Side-chain changes in a minibinder against a Roadblock/LAMTOR2 domain

An exposed strand offers a binder backbone hydrogen bonds, but water satisfies those groups too, so the binder must also suit the side chains around them. On the Roadblock/LAMTOR2 domain-containing protein of a Candidatus Helarchaeota archaeon, these formed a mixed surface of aliphatic, aromatic and positively charged residues. All structures and binding effects described here were computed, and none was measured.

Target sequence: MQDSVVQGRLGVIVEDICLNANVTLIGWALFDAEGLPLYSKFKTDEEEFGAMAANILGIYKRIQALTGSCYYFPKRNIFLHRIKIGTQYFVLTIAIEKNIRNHGLVAMQILKYEKRILEILSVKVS

Starting sequence of the 78-residue minibinder: MVRVTFPLGDAIVRINIPLAEEDEEELERQFNEVAEGDFPSDDARFDAVLDVIEGFDVTNATLEIAVDGEELGDFEDQ

Modelled complex:
Amino acid sequence: MQDSVVQGRLGVIVEDICLNANVTLIGWALFDAEGLPLYSKFKTDEEEFGAMAANILGIYKRIQALTGSCYYFPKRNIFLHRIKIGTQYFVLTIAIEKNIRNHGLVAMQILKYEKRILEILSVKVS
Amino acid sequence: MVRVTFPLGDAIVRINIPLAEEDEEELERQFNEVAEGDFPSDDARFDAVLDVIEGFDVTNATLEIAVDGEELGDFEDQ
Repeated sequence: MQDSVVQGRLGVIVEDICLNANVTLIGWALFDAEGLPLYSKFKTDEEEFGAMAANILGIYKRIQALTGSCYYFPKRNIFLHRIKIGTQYFVLTIAIEKNIRNHGLVAMQILKYEKRILEILSVKVS
Repeated sequence: MVRVTFPLGDAIVRINIPLAEEDEEELERQFNEVAEGDFPSDDARFDAVLDVIEGFDVTNATLEIAVDGEELGDFEDQ
């Protein structure tokens, strides 16, 4: 029940990020530090995300200073952003239809909403 | 800020590394030494690059990966 509220609130923020960046949302997910997908909302095949999750684990565990990343695929862009809460972290992942013009705005929008995302996730870990 | 670009398999990786101005030349020097080295695999080169970066006080690095023959993003560096 509380998890459905957290997922719903994060979903609204992700939709706002994409709307403000004028990009088309394909799906989004939240991963914990171990790579477990806590929330996942996709329109299309999740298999591509599973392979990417393994890459997320290796890179984010190795580079503690890494705050964000972007993967450029032929038909989509995927953004990942680390959200640190105390000694824990989560990785927010947003997949969009490839948008040569506007994809850079997504990272800016994630940063704009970062405090709101932190507040929502702080309730979950408390 | 220092930007380093290197291949990883069929992908191209770019890491964006904000750090103090006095550290930029040294990071670039160490990266160039590593990038020009011989490695048994692209994974080994990637690990060596990460070792260089970990030696510096970096707080907010970002990473870009272009896969499946894609190029790094065409962001105008404005």

Residues below belong to the binder unless assigned to the target. At the start, the binder's third strand paired with the target backbone from Ala65 to Tyr72. Its second helix presented Asp47, Asp51 and Glu54 to target Arg62, and the loop after the strand reached target Pro74, Lys98, His103 and Gly104. Each step applied several changes together to the best design so far, so explanations involving single residues are inferences.

Step 1 changed Leu63 to Phe, Glu70 to Lys, Leu72 to Phe and Phe75 to Leu. Strand residue Leu63 had paired with target Gly68 and Cys70. In the loop, Glu70 had formed a salt bridge with target Lys98, Leu72 had grazed target Tyr72, and Phe75 had rested on target His103 and Gly104. Following these changes, predicted binding was far worse than at the start. No reliable pose emerged, perhaps because Lys70 faced a like charge or the rigid ring at 63 fitted poorly.

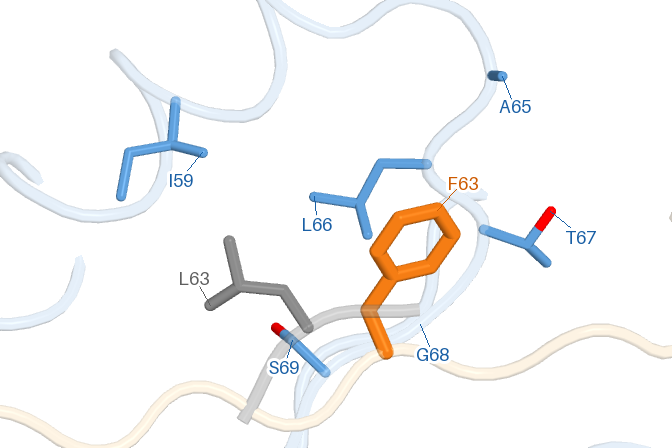
Leu63 to Phe near target Ile59, Leu66 and Ser69, with the old side chain gray, the new one orange and target residues blue. Here and below, any dashes link polar atoms that lie close in one sampled model; the text counts only contacts that most of the models share.

Step 2 changed Leu50 to Asp, Glu54 to Gln, Asn60 to His and Glu70 to Trp. From the helix, Leu50 had touched target Arg62 and Ile63, and Glu54 had paired with that arginine. Asn60 had met target Thr67, and Glu70 target Tyr72, Phe73, Pro74 and Lys98. If tested, this variant should come out far behind the starting design. It could not be placed with confidence, plausibly because it removed salt bridges and put a charge against a nonpolar patch.

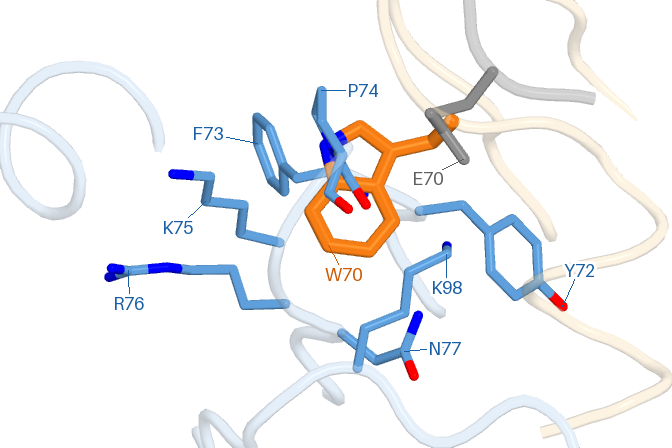
Glu70 to Trp, overlaid on the earlier pose, near target Tyr72, Phe73, Pro74 and Lys98.

Step 3 changed Ala61 to Val and Leu63 to Met in the pairing strand. Ala61 had hydrogen-bonded to target Ala65 and Thr67, while Leu63 had lain against target Ser69. With these changes, predicted affinity rose, and both were carried forward. The backbone pairing survived, Val61 added packing against target Ala65 and Leu66, and Met63 reached target Ile59. A strand-favoring valine and a flexible methionine probably filled the nonpolar space beside the strand more fully.

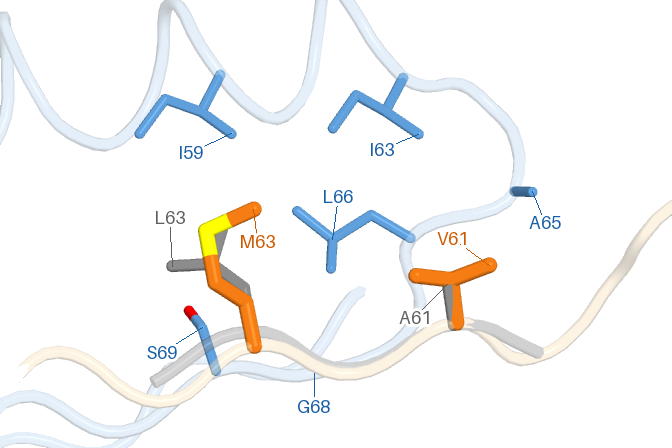
Leu63 to Met and Ala61 to Val near target Ile59, Ile63, Ala65 and Leu66.

Step 4 changed Glu54 to Asp, Ala66 to Glu, Glu71 to Asp and Leu72 to Lys. Glu54 had bridged to target Arg62, and Ala66 had rested on target Tyr72, which the other two only brushed. Computed affinity worsened relative to the best design so far. Asp54 and Glu66 kept their partners, but Glu64 lost its hydrogen bond to target Tyr72, and Glu70 left target Tyr72 and Phe73. The cost may therefore have arisen around these rings.

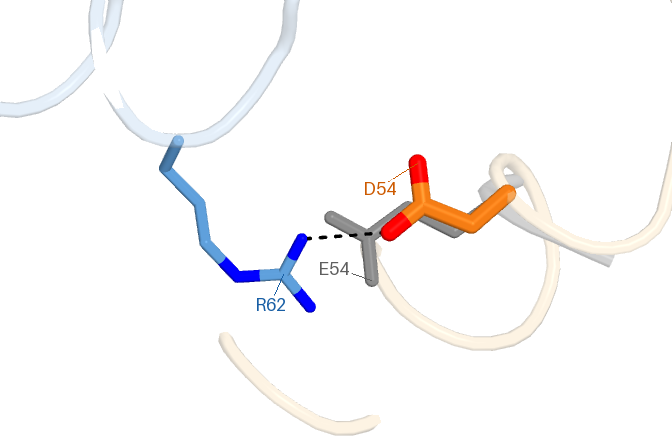
Glu54 to Asp beside target Arg62.

Step 5 changed Asn60 to Ala, Glu70 to Leu and Asp74 to Leu. Asn60 had contacted target Ala65 and Thr67, Glu70 had spanned target Tyr72 to Pro74 and Lys98, and Asp74 had no stable partner. The variant's predicted affinity probably sank below that of the best design so far. Ala60 kept only its backbone bond, Leu70 merely skimmed target Lys98, and Leu74 found nothing. Losing the salt bridge and packing at 70 was a likely cause.

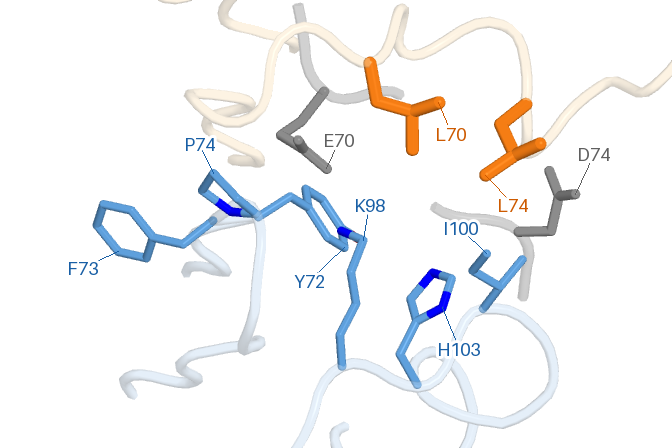
Glu70 to Leu and Asp74 to Leu, with target Tyr72, Pro74, Lys98 and Ile100.

Step 6 changed Glu26 to Asp, Thr59 to Ser, Asn60 to Asp and Glu70 to Gln. Glu26 lay off the interface in the first helix, Thr59 had grazed target Ala65, and Asn60 and Glu70 had the contacts just described. Following these changes, the target was predicted to be bound about as well as before, and none was retained. Gln70 preserved the packing and hydrogen-bonded to target Lys98, suggesting that a polar group of the same reach could replace the charge.

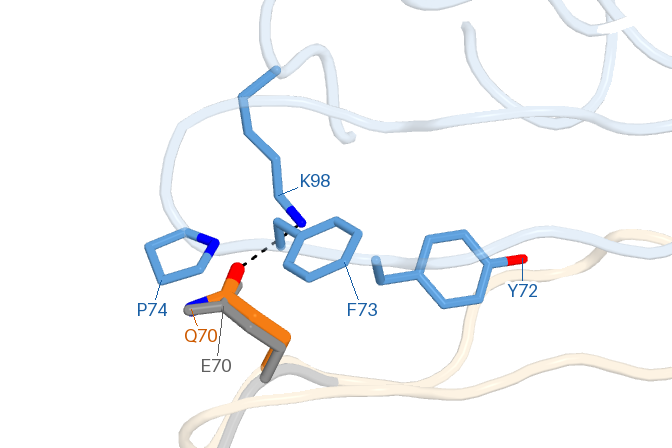
Glu70 to Gln near target Tyr72, Phe73, Pro74 and Lys98.

Step 7 changed Glu26 to Asp, Thr59 to Glu and Phe75 to Tyr. Of these, only Phe75 had made substantial contact, with target Gly104 and Ala107. If tested, the variant should come out level with the best design so far, which stayed in place. Tyr75 lay against target Ser69, Cys70, Phe79 and Ala107, apparently exchanging one aromatic fit for a comparable one.

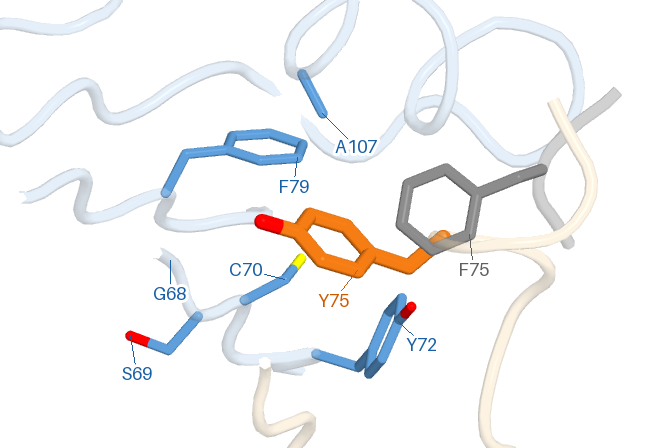
Phe75 to Tyr near target Ser69, Cys70, Phe79 and Ala107, with the old binder overlaid on the new pose.

Step 8 changed Glu54 to Ala, Phe56 to Ala and Glu76 to Phe. Glu54 had formed a salt bridge with target Arg62, whereas the two loop residues had no lasting contacts. With these changes, modelled affinity rose, and all three were kept. Ala54 only brushed target Arg62 and Ile63, and Phe76 target Ala107, but Leu50 gained target Ile59 and Thr62 gained target Gly68. Closer packing elsewhere may have outweighed the lost bridge, particularly as other acidic residues remained near the arginine.

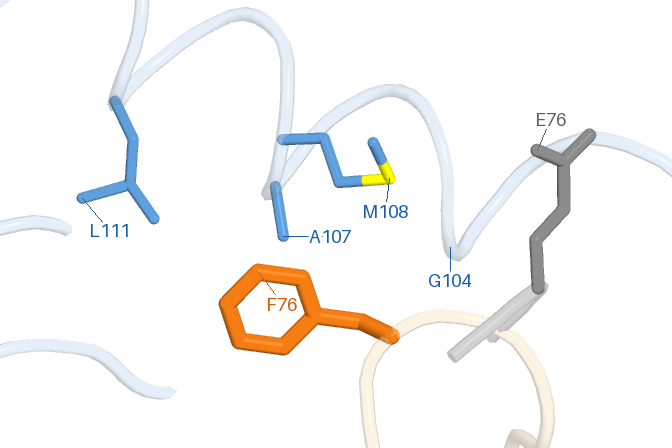
Glu76 to Phe near target Gly104, Ala107 and Met108, with the old binder overlaid on the new pose.

Step 9 changed Met63 to Lys and Val67 to Ile. Both had joined in the strand pairing, with Met63 against target Ile59 and Val67 against target Phe73. Computed affinity worsened greatly, and no dependable pose remained. Burying a lysine charge beside an isoleucine seemed the likelier cause, although crowding by Ile67 could not be excluded.

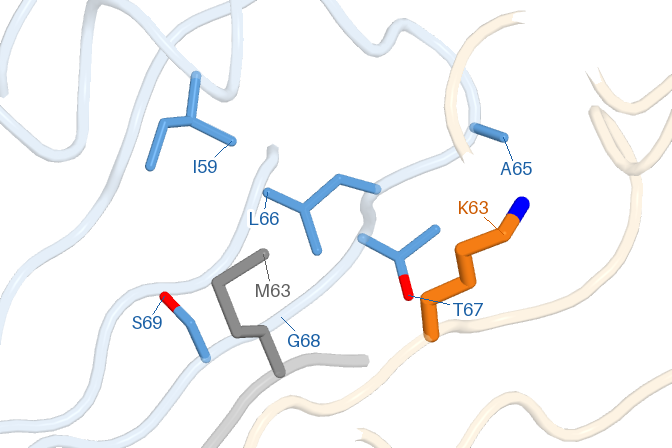
Met63 to Lys, overlaid on the earlier pose, near target Ile59, Leu66 and Gly68.

Step 10 changed Phe46 to Ile, Glu64 to Asn, Ile65 to Phe and Glu70 to Tyr. Their target partners had included Ile59, Tyr72, Tyr71 and Lys98, respectively. The variant's expected affinity probably fell below that of the best design so far. Phe65 reached target Ile56, but Ile46 lost contact, Asn64 no longer hydrogen-bonded to target Tyr72, and Tyr70 offered no salt bridge. Met63 also lost its backbone bond to target Cys70, suggesting that the strand pairing was disturbed.

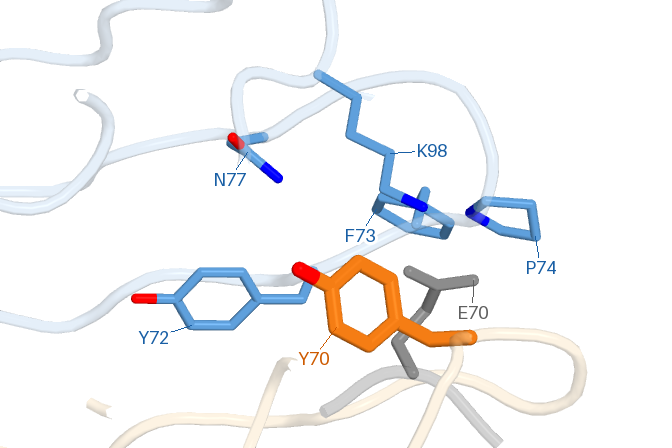
Glu70 to Tyr near target Tyr72, Phe73, Pro74 and Lys98.

Step 11 changed Phe46 to Glu and Phe76 to Trp. Phe46 had reached from the second helix to target Ile59, and Phe76 had skimmed target Ala107. Following these changes, predicted binding was weaker than for the best design so far. Trp76 settled against target Ala107, while Glu46 scarcely reached target Ile59. The larger ring probably could not repay the loss of nonpolar cover on that isoleucine.

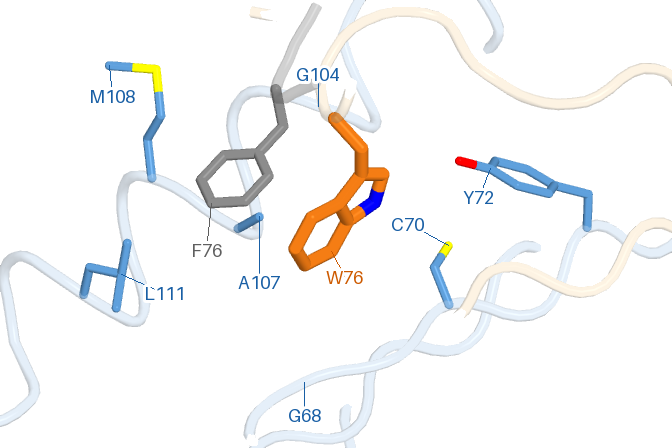
Phe76 to Trp near target Gly104, Ala107, Met108 and Leu111.

Step 12 changed Leu50 to Tyr and Asp51 to Leu. Leu50 had nestled among target Ile59, Arg62 and Ile63, and Asp51 had paired with the arginine. If tested, this variant should fall far behind the best design so far. Tyr50 lost target Ile59, Leu51 made no stable contact, and the backbone hydrogen bond between Asp47 and target Arg62 disappeared. The helix had apparently given up both nonpolar fit and charge pairing.

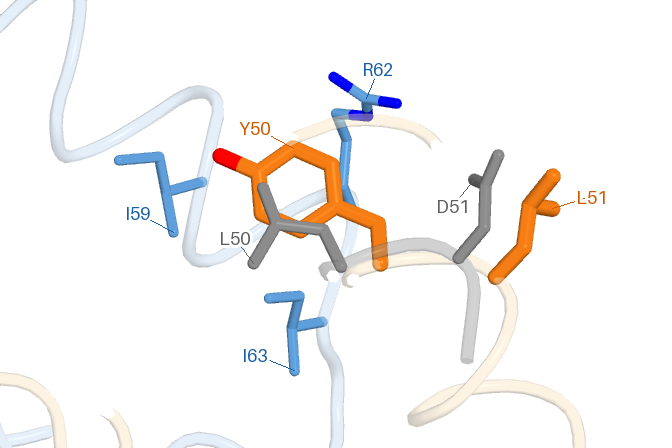
Leu50 to Tyr and Asp51 to Leu beside target Ile59, Arg62 and Ile63.

Step 13 changed Thr62 to His, Ala66 to Arg and Phe76 to His. The old residues had touched target Gly68, Tyr72 and, lightly, Ala107, respectively. With these changes, predicted affinity stayed about where it was, and they were not kept. His62 added target Thr67, Arg66 still lay on target Tyr72, and His76 had no steady partner. Glu64 and Glu70 lost interactions with that tyrosine, so gains and losses may have cancelled.

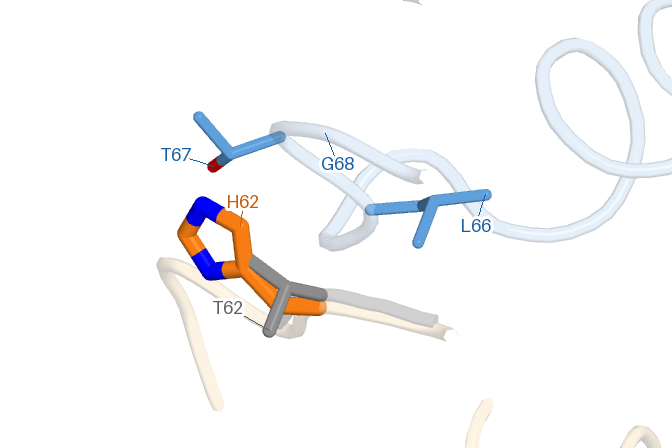
Thr62 to His beside target Leu66, Thr67 and Gly68.

Step 14 changed Leu50 to Gln, Ala66 to Lys, Asp68 to Val and Gly73 to Ala. Leu50 had covered target Ile59, Arg62 and Ile63, Ala66 and Gly73 had engaged target Tyr72, and Asp68 had touched target Pro74. Computed affinity worsened. In a shifted pose, Gln50 hydrogen-bonded to target Arg62 but left target Ile59, Asp51 lost its salt bridge, and the other changed residues largely disengaged. The new hydrogen bonds seemingly could not offset losses at both ends of the interface.

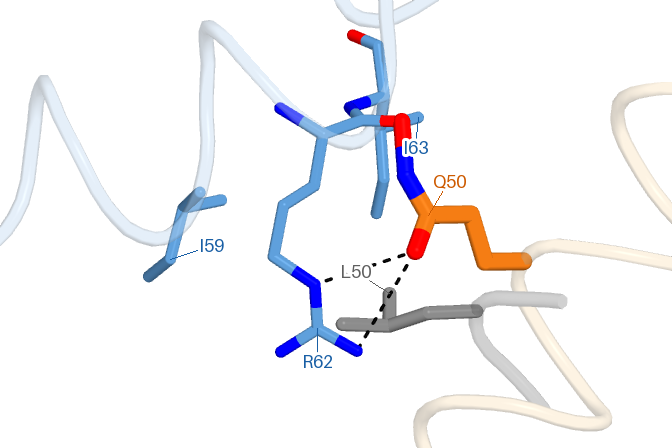
Leu50 to Gln beside target Ile59, Arg62 and Ile63.

Step 15 changed Ala66 to Phe and Phe75 to Glu. Ala66 had rested on target Tyr72, and Phe75 on target Gly104. The variant's modelled affinity probably dropped below that of the best design so far. Phe66 stayed on the tyrosine, but Glu75 only grazed target Ile100. A carboxylate, being costly to remove from water, was likely a poor substitute for the ring.

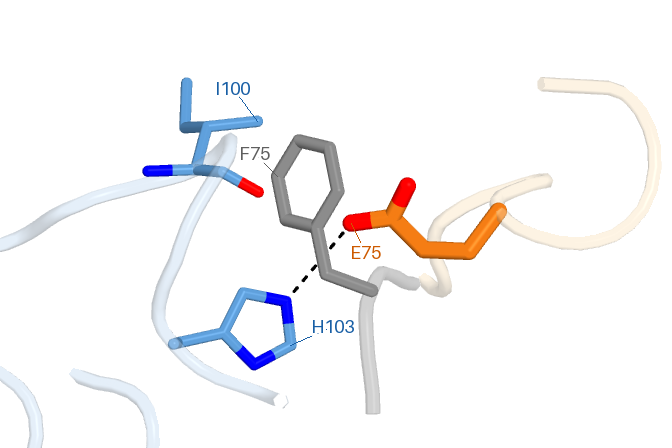
Phe75 to Glu near target Ile100 and His103, with the old binder overlaid on the new pose.

Step 16 changed Ala54 to Met, Met63 to Arg and Ile65 to Ala. Ala54 had brushed target Arg62 and Ile63, while Met63 and Ile65 had leaned from the strand onto target Ile59 and Tyr71. Following these changes, binding was predicted to be far weaker, with no credible pose. As in step 9, a positive charge at 63 was a plausible cause, here possibly compounded by the shortened side chain at 65.

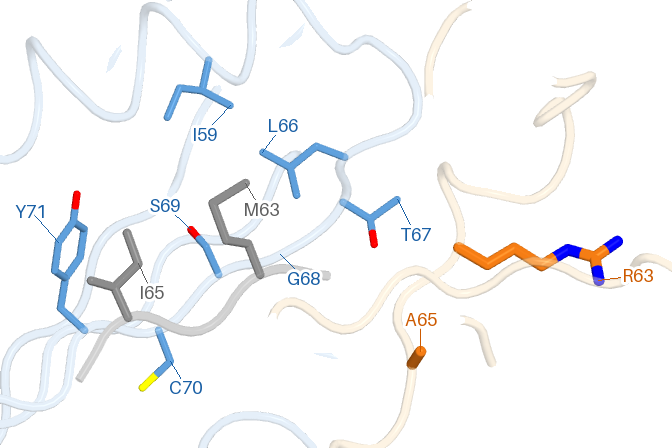
Met63 to Arg and Ile65 to Ala, overlaid on the earlier pose, near target Ile59, Cys70 and Tyr71.

Step 17 changed Pro18 to Asp, Leu19 to Ile, Val58 to Ala and Leu72 to Pro. The first two lay off the interface, Val58 had grazed target Ala65, and Leu72 had rested on target Tyr72. If tested, the variant should come out ahead of the best design so far, which it replaced. Pro72 made only faint contact with the tyrosine, Ile53 gained target Ile63, and Asn60 traded its backbone bond with target Ala65 for a hydrogen bond and packing with target Thr67. Proline may have stiffened the loop, but the changed residues' own contacts did not explain the gain.

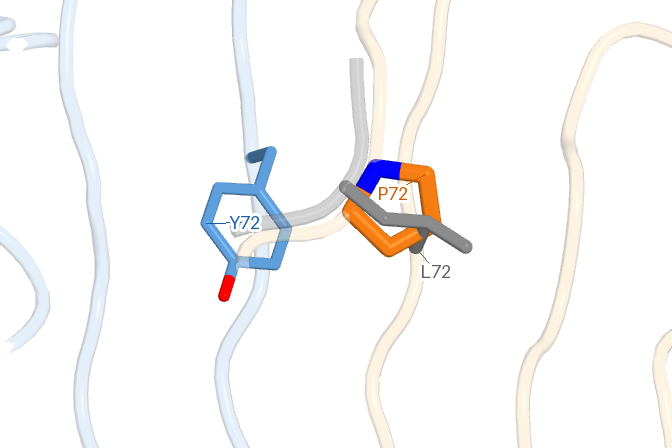
Leu72 to Pro beside target Tyr72.

Step 18 changed Phe6 to Leu in the first strand, Glu28 to Gln in the first helix and Gly55 to Ser in the second. None had made steady contact with the target. With these changes, predicted affinity rose, and they were kept. The new residues also stayed off the target, so contacts offered no explanation, although an effect on the binder's own fold was possible.

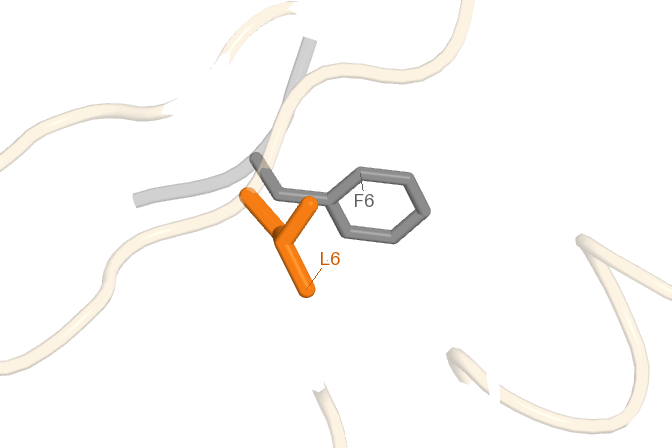
Phe6 to Leu, with no target residue close enough to be drawn.

The best design overall combined steps 3, 8, 17 and 18. It had a confidently modelled interface and was predicted to bind far better than the starting design.

Final sequence: MVRVTLPLGDAIVRINIDIAEEDEEELQRQFNEVAEGDFPSDDARFDAVLDVIASADATNVTMEIAVDGEEPGDFFDQ

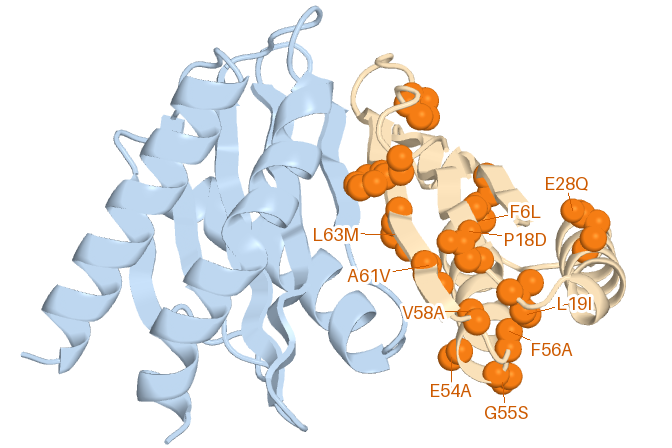
The final complex, with the target pale blue, the binder pale orange and side chains that differ from the start as orange spheres.

The predictions favored a binder strand paired with the target from Ala65 to Tyr72 and lined with nonpolar side chains: Val61 against target Ala65 and Leu66, Met63 against target Ile59, Ile65 against target Tyr71 and Val67 against target Phe73. On the helix, they favored nonpolar Phe46, Leu50 and Ile53 over target Ile59 and Ile63, with acidic Asp47 and Asp51 at target Arg62, while alanine sufficed at 54. Position 70 suited Glu or Gln, which could lie along target Tyr72 to Pro74 and still bond to target Lys98. Position 75 suited an aromatic ring, and in the final model Phe75 met target Cys70, Phe79, His103, Gly104 and Ala107, with Phe76 alongside on target Gly68 to Cys70.

Although always tried alongside other changes, the features that the predictions disfavored were positive charge or a ring at 63, polar or larger residues at 50, loss of the ring at 46 or 75, loss of the acid at 51, and nonpolar, aromatic or positive residues at 70.